Designing a nanobody against the response regulatory domain of NtrC

The target is the response regulatory domain of NtrC, a DNA-binding transcriptional regulator from Bradyrhizobium sp., and the binder is a 126-residue nanobody. All structures here, and all verdicts on whether a substitution helps, harms or preserves binding, are computed rather than measured.

Target sequence: SILVADDDTAIRTVLNQALSRAGYEVRLTGNAATLWRWVSQGEGDLVITDVVMPDENAFDLLPRIKKMRPNLPVIVMSAQNTFMTAIRPSERGAYEYLPKPFDLKELITIVGRAL

Starting design: EVQLLESGGGLVQAGDSLRLSCAASGRTSDILAMGWFRQAPGKEREFVAAIILALGSTYYADSVKGRFTISRDNAKNTVYLQMNSLKPEDTAIYYCAADVNIDDFDNLREGDYQYWGQGTQVTVSS

Predicted starting complex, target first:
Amino acid sequence: SILVADDDTAIRTVLNQALSRAGYEVRLTGNAATLWRWVSQGEGDLVITDVVMPDENAFDLLPRIKKMRPNLPVIVMSAQNTFMTAIRPSERGAYEYLPKPFDLKELITIVGRAL
Amino acid sequence: EVQLLESGGGLVQAGDSLRLSCAASGRTSDILAMGWFRQAPGKEREFVAAIILALGSTYYADSVKGRFTISRDNAKNTVYLQMNSLKPEDTAIYYCAADVNIDDFDNLREGDYQYWGQGTQVTVSS
């Protein structure tokens, strides 16, 4: 199953449809607190998260995810101009950075490799 | 209920540029993607370009890549098709379409859109 966090309802809808069509079970949330709860309960085989969420930045959340579940791949969706994330410590914990806008085919390919 | 209104068509000469607009009204929050299709006399309707509104991801038919650009203004619920270096072969009725479901990421090319405009004529003379 895939855990998806993004506070934009339209993006959640698009990702839900694309990933479900590719055969994946998907759970979606608009906030970091719910994502963390799922991860800490042992749910999910892959995380796809936006950087900015209303309650917490994904770069603050990522070290906690990796400490608890070091083998859980995390794909971070970023705004086009956040190239600085390639230099930061959070890069060491993310499976892949996916700058927006991105091709849905590219996302599905990356997801298949991570699982 | 979604209504689509195309504008910007006309008669131009080969090599010219033209910009089409498609304004969406009604339940626009349900729209996930918008696209352009075209139909020349005696031919089947063919895909031209599409954009996923929330992501900004764009898709083009091979015949228009590098010449046409699809863009969006989400605040106005409007998409645009900038058509550069027009050829007589681009002559067609251009239709705007809107999709509230994306059940395959390649589905945007197949024309299985739920809402369609009435079309706008583009004529390119040699």

Residues are numbered sequentially along each chain, not by an antibody scheme. The starting design meets the target with all three CDR loops. In CDR1, Leu32 rests on target Thr13 and Val14. In CDR2, Ile52, Ala54 and Leu55 cover a hydrophobic patch formed by target Ala10, Ile11, Val14, Phe102 and Leu104, while binder Ser57 and Tyr59 hydrogen-bond to the target stretch from Phe102 to Leu104. In CDR3, Ile102 meets target Val14 and Gln17, Phe105 lies against target Leu104, Lys105 and Ile108, and Asp106 pairs with target Lys105. Each mutant is built on the running best, initially this design, and compared with it.

Mutant 1. The predicted effect of L55V is strongly negative. Binder Leu55 nestles against target Ile11, Phe102 and Leu104, whereas the valine mutant cannot be placed reliably on the target. Valine is a carbon shorter and branches next to the backbone, so it may fail to reach across the patch.

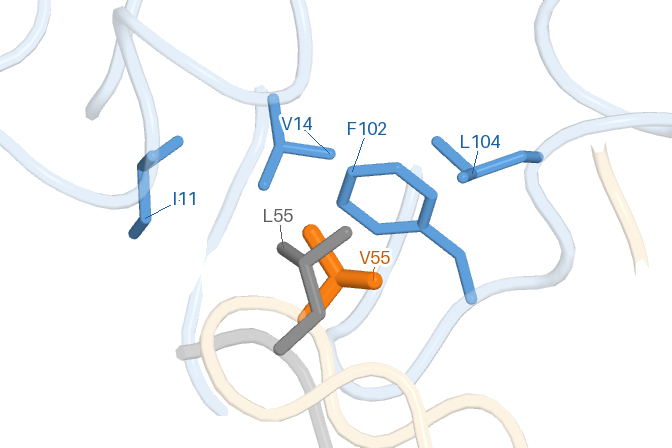
L55V is shown with the old side chain in gray, the new one in orange, and target Ile11, Val14, Phe102 and Leu104 in blue. Throughout, dashed lines are the polar contacts of just the one model drawn; the text goes by what most predictions agree on, which may be fewer bonds.

Mutant 2. S57L is computed to be highly unfavorable. Binder Ser57 hydrogen-bonds to the backbone of target Phe102, and with leucine no dependable model of the complex emerges. Losing the hydroxyl and adding bulk so near the target backbone could both contribute.

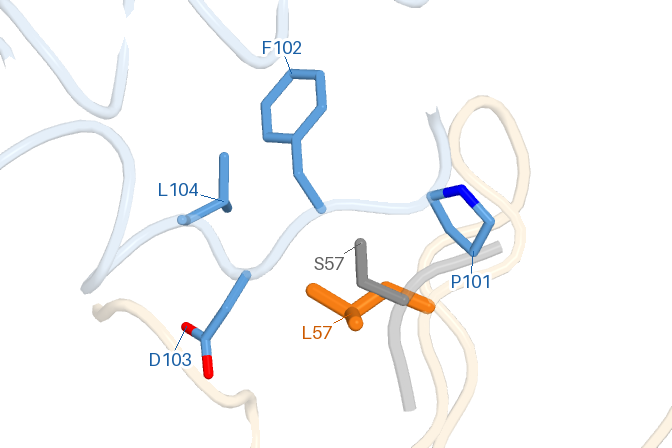
S57L is shown beside target Pro101, Phe102, Asp103 and Leu104.

Mutant 3. L55F has a large negative predicted effect. The leucine's contacts with target Ile11, Phe102 and Leu104 give way to an uncertain placement of the whole binder. Phenylalanine is also hydrophobic, which suggests that the patch is sensitive to shape and accommodates a broad, rigid ring poorly.

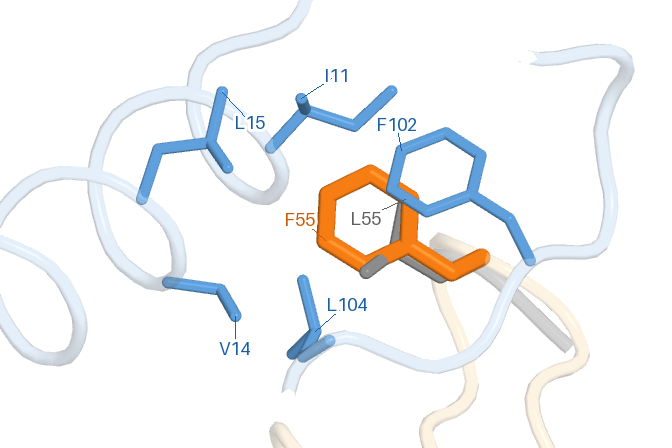
L55F appears among target Ile11, Val14, Leu15, Phe102 and Leu104.

Mutant 4. For L55D, the computed outcome is very unfavorable. No trustworthy arrangement is found, so the new contacts are unknown. In the leucine's place, aspartate would bring a charge against nonpolar target side chains, probably shedding water with no partner to compensate. The starting design remains the running best.

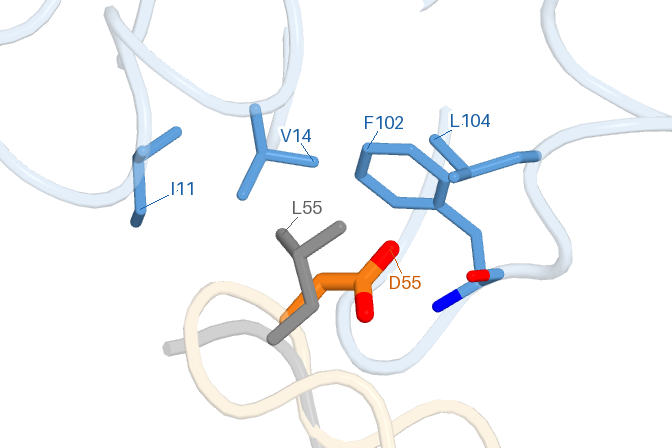
L55D is laid onto the earlier design's pose, with target Ile11, Val14, Phe102 and Leu104.

Mutant 5. D103N, in CDR3, is computed to be about neutral. Binder Asp103 only grazes target Arg21. The asparagine hydrogen-bonds to that arginine through its backbone, and neighboring binder Asp104 gains a salt bridge to it. These added contacts bring no clear predicted benefit, and the substitution is not kept.

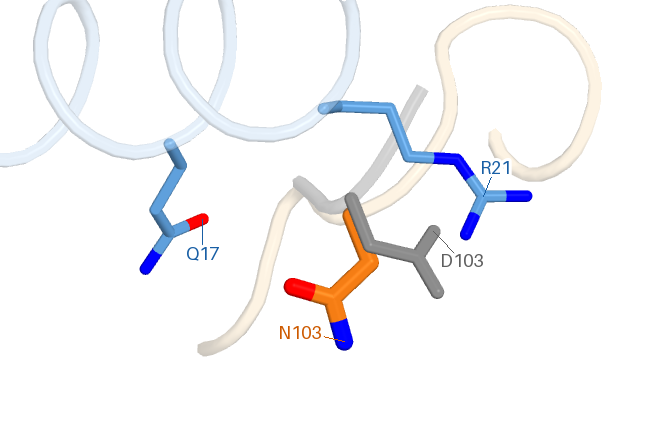
D103N is shown near target Gln17 and Arg21.

Mutant 6. The predicted effect of D106Y is positive. Binder Asp106 forms a salt bridge with target Lys105, while the tyrosine lies against the same residue. Lysine has a long hydrocarbon stem that an aromatic ring can cover, and this may be worth more than a charge pair competing with water. This mutant becomes the running best.

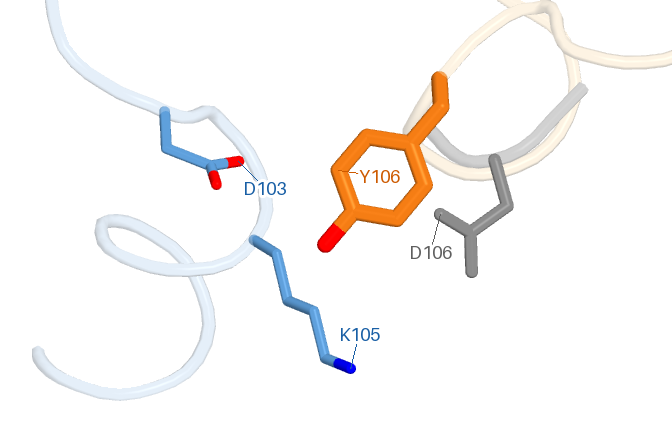
D106Y is shown with target Asp103 and Lys105.

Mutant 7. N101I is computed to be unfavorable. This CDR3 position only brushes target Gln17, whether it holds asparagine or isoleucine, so the contacts do not explain the result. The running best is unchanged.

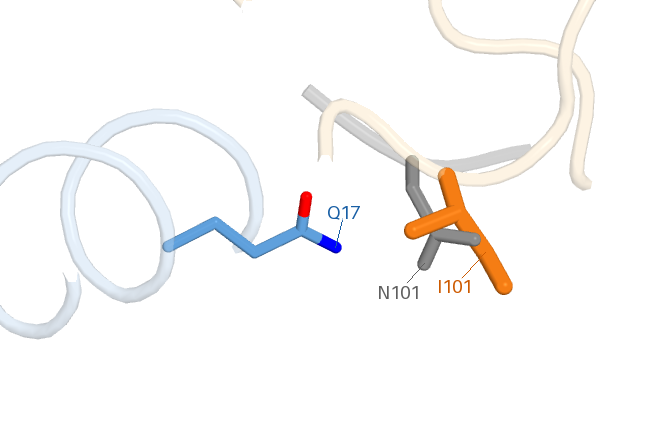
N101I appears next to target Gln17.

Mutant 8. D103P has a positive predicted effect. Where binder Asp103 makes marginal contact with target Arg21, the proline backbone accepts a hydrogen bond from it. Elsewhere in the binder, Asn101 gains a hydrogen bond to target Gln17, Ile102 settles against that glutamine, and Leu55 reaches target Lys100. Since D103N also makes a backbone bond to the arginine without benefit, the gain may come from proline restricting the loop to a suitable shape. D103P joins D106Y in the running best.

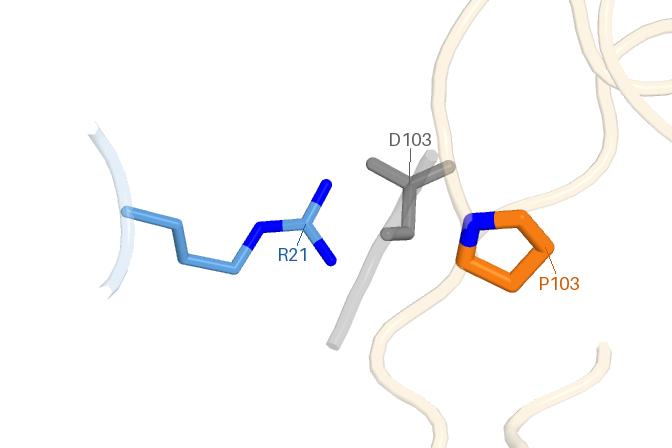
D103P is shown beside target Arg21.

Mutant 9. S57I is computed to be strongly unfavorable. The isoleucine touches target Phe102 and Leu104 but gives up the serine's hydrogen bond to the Phe102 backbone. Binder Tyr59 also loses its hydrogen bonds to target Asp103 and the Leu104 backbone, and binder Leu55 loses contact with target Leu104. Taken with S57L, this suggests that a small polar residue lets CDR2 sit close to the target. Serine stays.

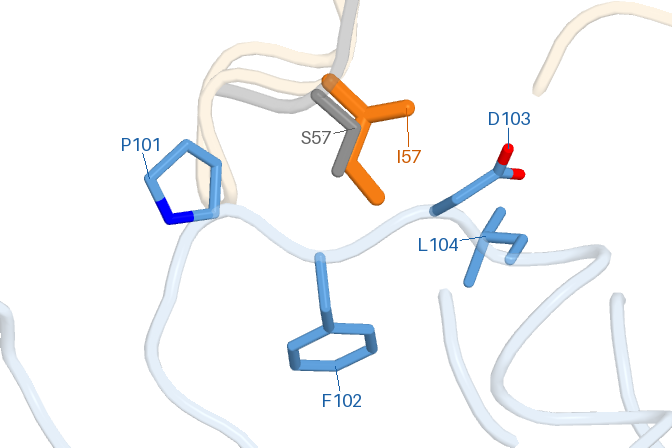
S57I is drawn with target Pro101, Phe102, Asp103 and Leu104.

Mutant 10. With D104Y, the predicted effect is sharply negative. Binder Asp104 scarcely reaches target Arg21, yet the tyrosine mutant has no reliable position on the target. So slight a contact does not account for the loss, though a bulky ring might disturb the conformation of CDR3. The substitution is dropped.

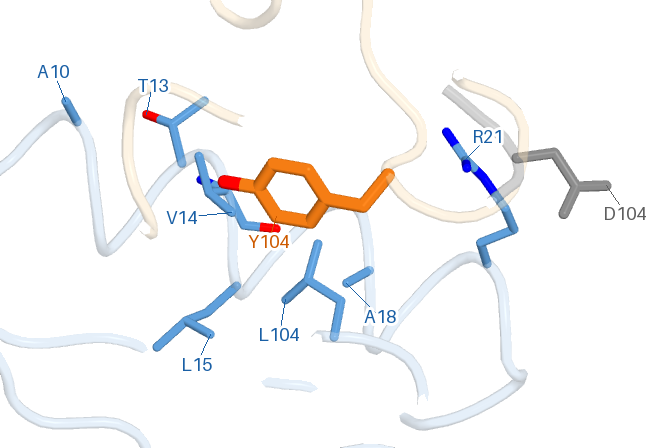
D104Y is laid onto the earlier design's pose, with target residues including Val14, Ala18, Arg21 and Leu104.

Mutant 11. L55F, now in the presence of D106Y and D103P, is again computed to be highly unfavorable. Binder Leu55 here rests on target Lys100, Phe102 and Leu104, and phenylalanine once more leaves the complex uncertain. The changes in CDR3 apparently do nothing to accommodate a ring in CDR2, so leucine stays.

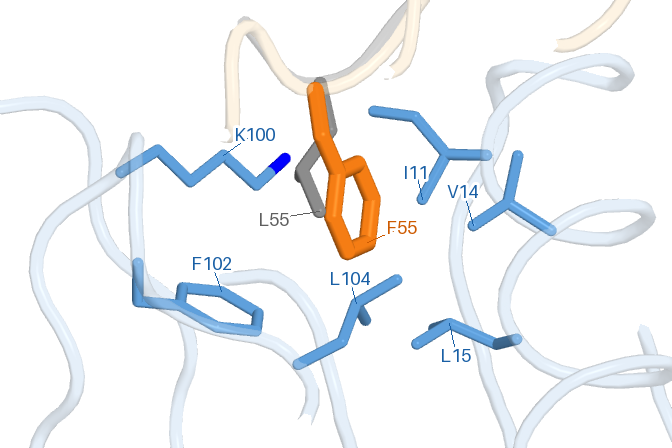
L55F is shown among target Ile11, Val14, Leu15, Lys100, Phe102 and Leu104.

Mutant 12. N101I, repeated on the current running best, is computed to be favorable. Binder Asn101 lies against target Gln17 and hydrogen-bonds to it. The isoleucine only skims target Gln17 and Arg21, but the backbone of binder Val100 picks up a hydrogen bond to the glutamine. The sole difference from mutant 7 is D103P, so the value of this substitution depends on the proline, perhaps through the shape of the loop. N101I is carried forward.

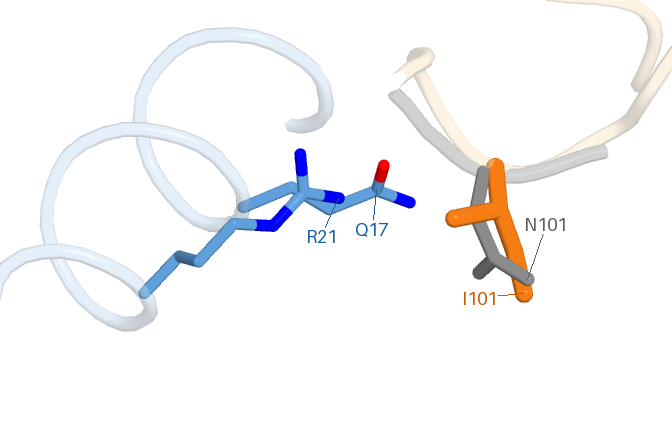
N101I is shown with target Gln17 and Arg21.

Mutant 13. L32V leaves predicted binding essentially unchanged. In CDR1, Leu32 covers target Thr13 and Val14, while the shorter valine keeps only Val14. Binder Ile101 meanwhile makes fuller contact with target Gln17, which may offset the loss. The running best retains leucine.

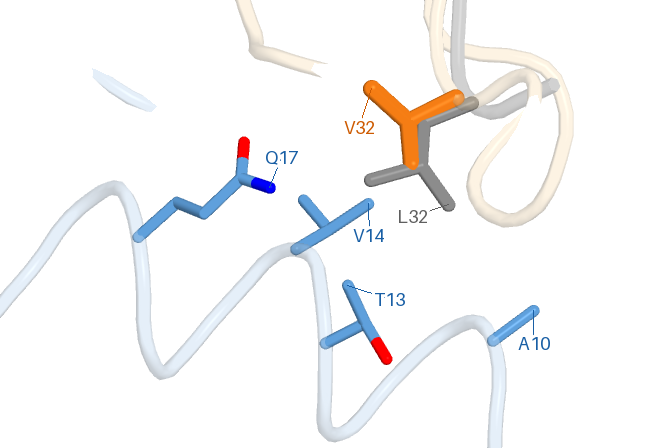
L32V appears beside target Ala10, Thr13, Val14 and Gln17.

Mutant 14. The predicted effect of L55I is negative. In the running best, Leu55 contacts target Ile11, Lys100, Phe102 and Leu104, and isoleucine keeps all but Lys100. The two side chains are isomers, so the position of the branch seems to matter, in keeping with the larger loss for the shorter, similarly branched valine. The substitution is not kept.

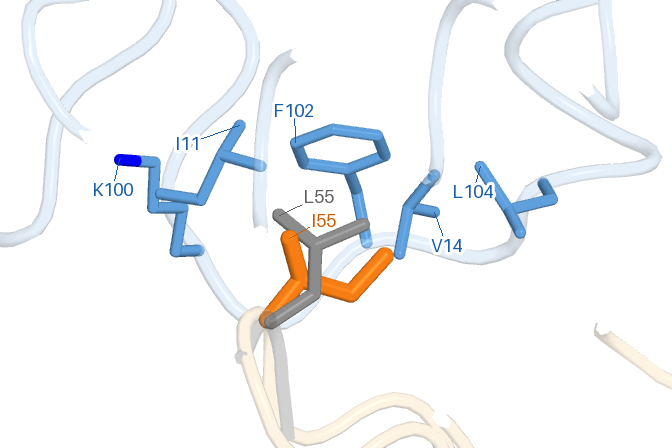
L55I is drawn among target Ile11, Val14, Lys100, Phe102 and Leu104.

Mutant 15. D104N comes out roughly neutral in the computation. Both residues make only glancing contact with target Arg21. The negative charge thus appears dispensable, which points to size or shape as the trouble with D104Y. The running best keeps aspartate.

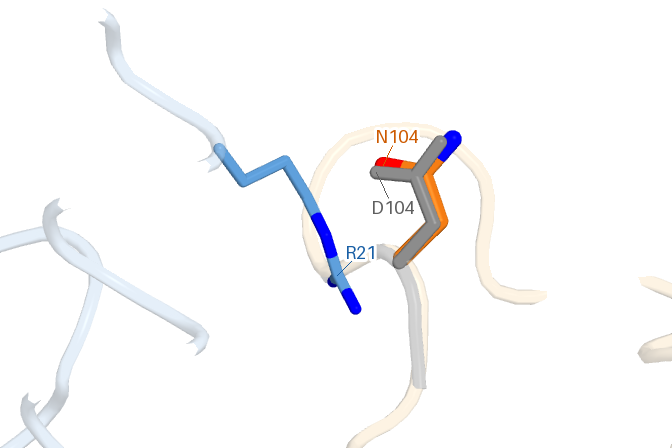
D104N is shown next to target Arg21.

Mutant 16. I102Y is computed to be very unfavorable. Binder Ile102 fits against target Val14, Gln17 and Ala18 while its backbone hydrogen-bonds to target Gln17 and Arg21. With tyrosine, no credible complex is obtained. The larger side chain plausibly pushes the loop off the helix, which would cost the backbone bonds too, and the substitution is discarded.

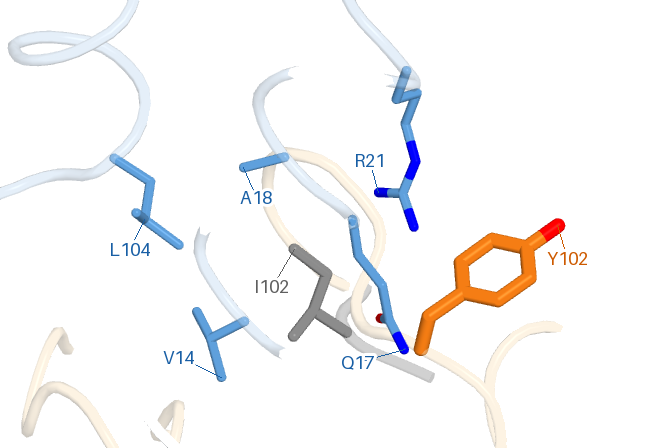
I102Y is laid onto the earlier design's pose, with target Val14, Gln17, Ala18, Arg21 and Leu104.

The best design overall is mutant 12, which carries N101I, D103P and D106Y, all in CDR3. Its interface is modelled with confidence, and its predicted binding is far better than that of the starting design.

Final design: EVQLLESGGGLVQAGDSLRLSCAASGRTSDILAMGWFRQAPGKEREFVAAIILALGSTYYADSVKGRFTISRDNAKNTVYLQMNSLKPEDTAIYYCAADVIIPDFYNLREGDYQYWGQGTQVTVSS

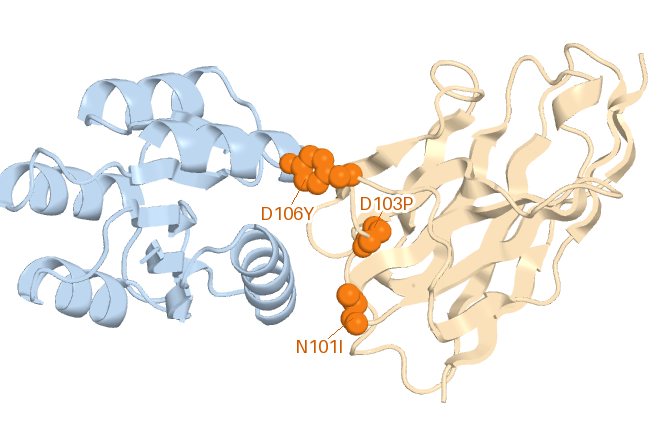
The whole final complex is shown with the target in pale blue, the binder in pale orange, and the side chains that differ from the start as orange spheres.

Against this target, the predictions favor a closely fitted CDR2. Binder position 55 does best with leucine on the patch around target Ile11, Phe102 and Leu104, and position 57 with a small serine that bonds to the target backbone. Binder Ile52, Ala54 and Tyr59, along with Phe105 in CDR3, also line the interface, although no mutant tests them.

In CDR3, the predictions favor isoleucine at 102 against the target helix, in a loop whose backbone bonds to target Gln17 and Arg21. They also favor proline at binder position 103, isoleucine at 101 once that proline is present, and tyrosine at 106 against target Lys105. Valine at binder position 32 and asparagine at 104 are tolerated. The choices they argue against are beta-branched, aromatic or acidic residues at 55, bulky aliphatic residues at 57, and tyrosine at 102 or 104.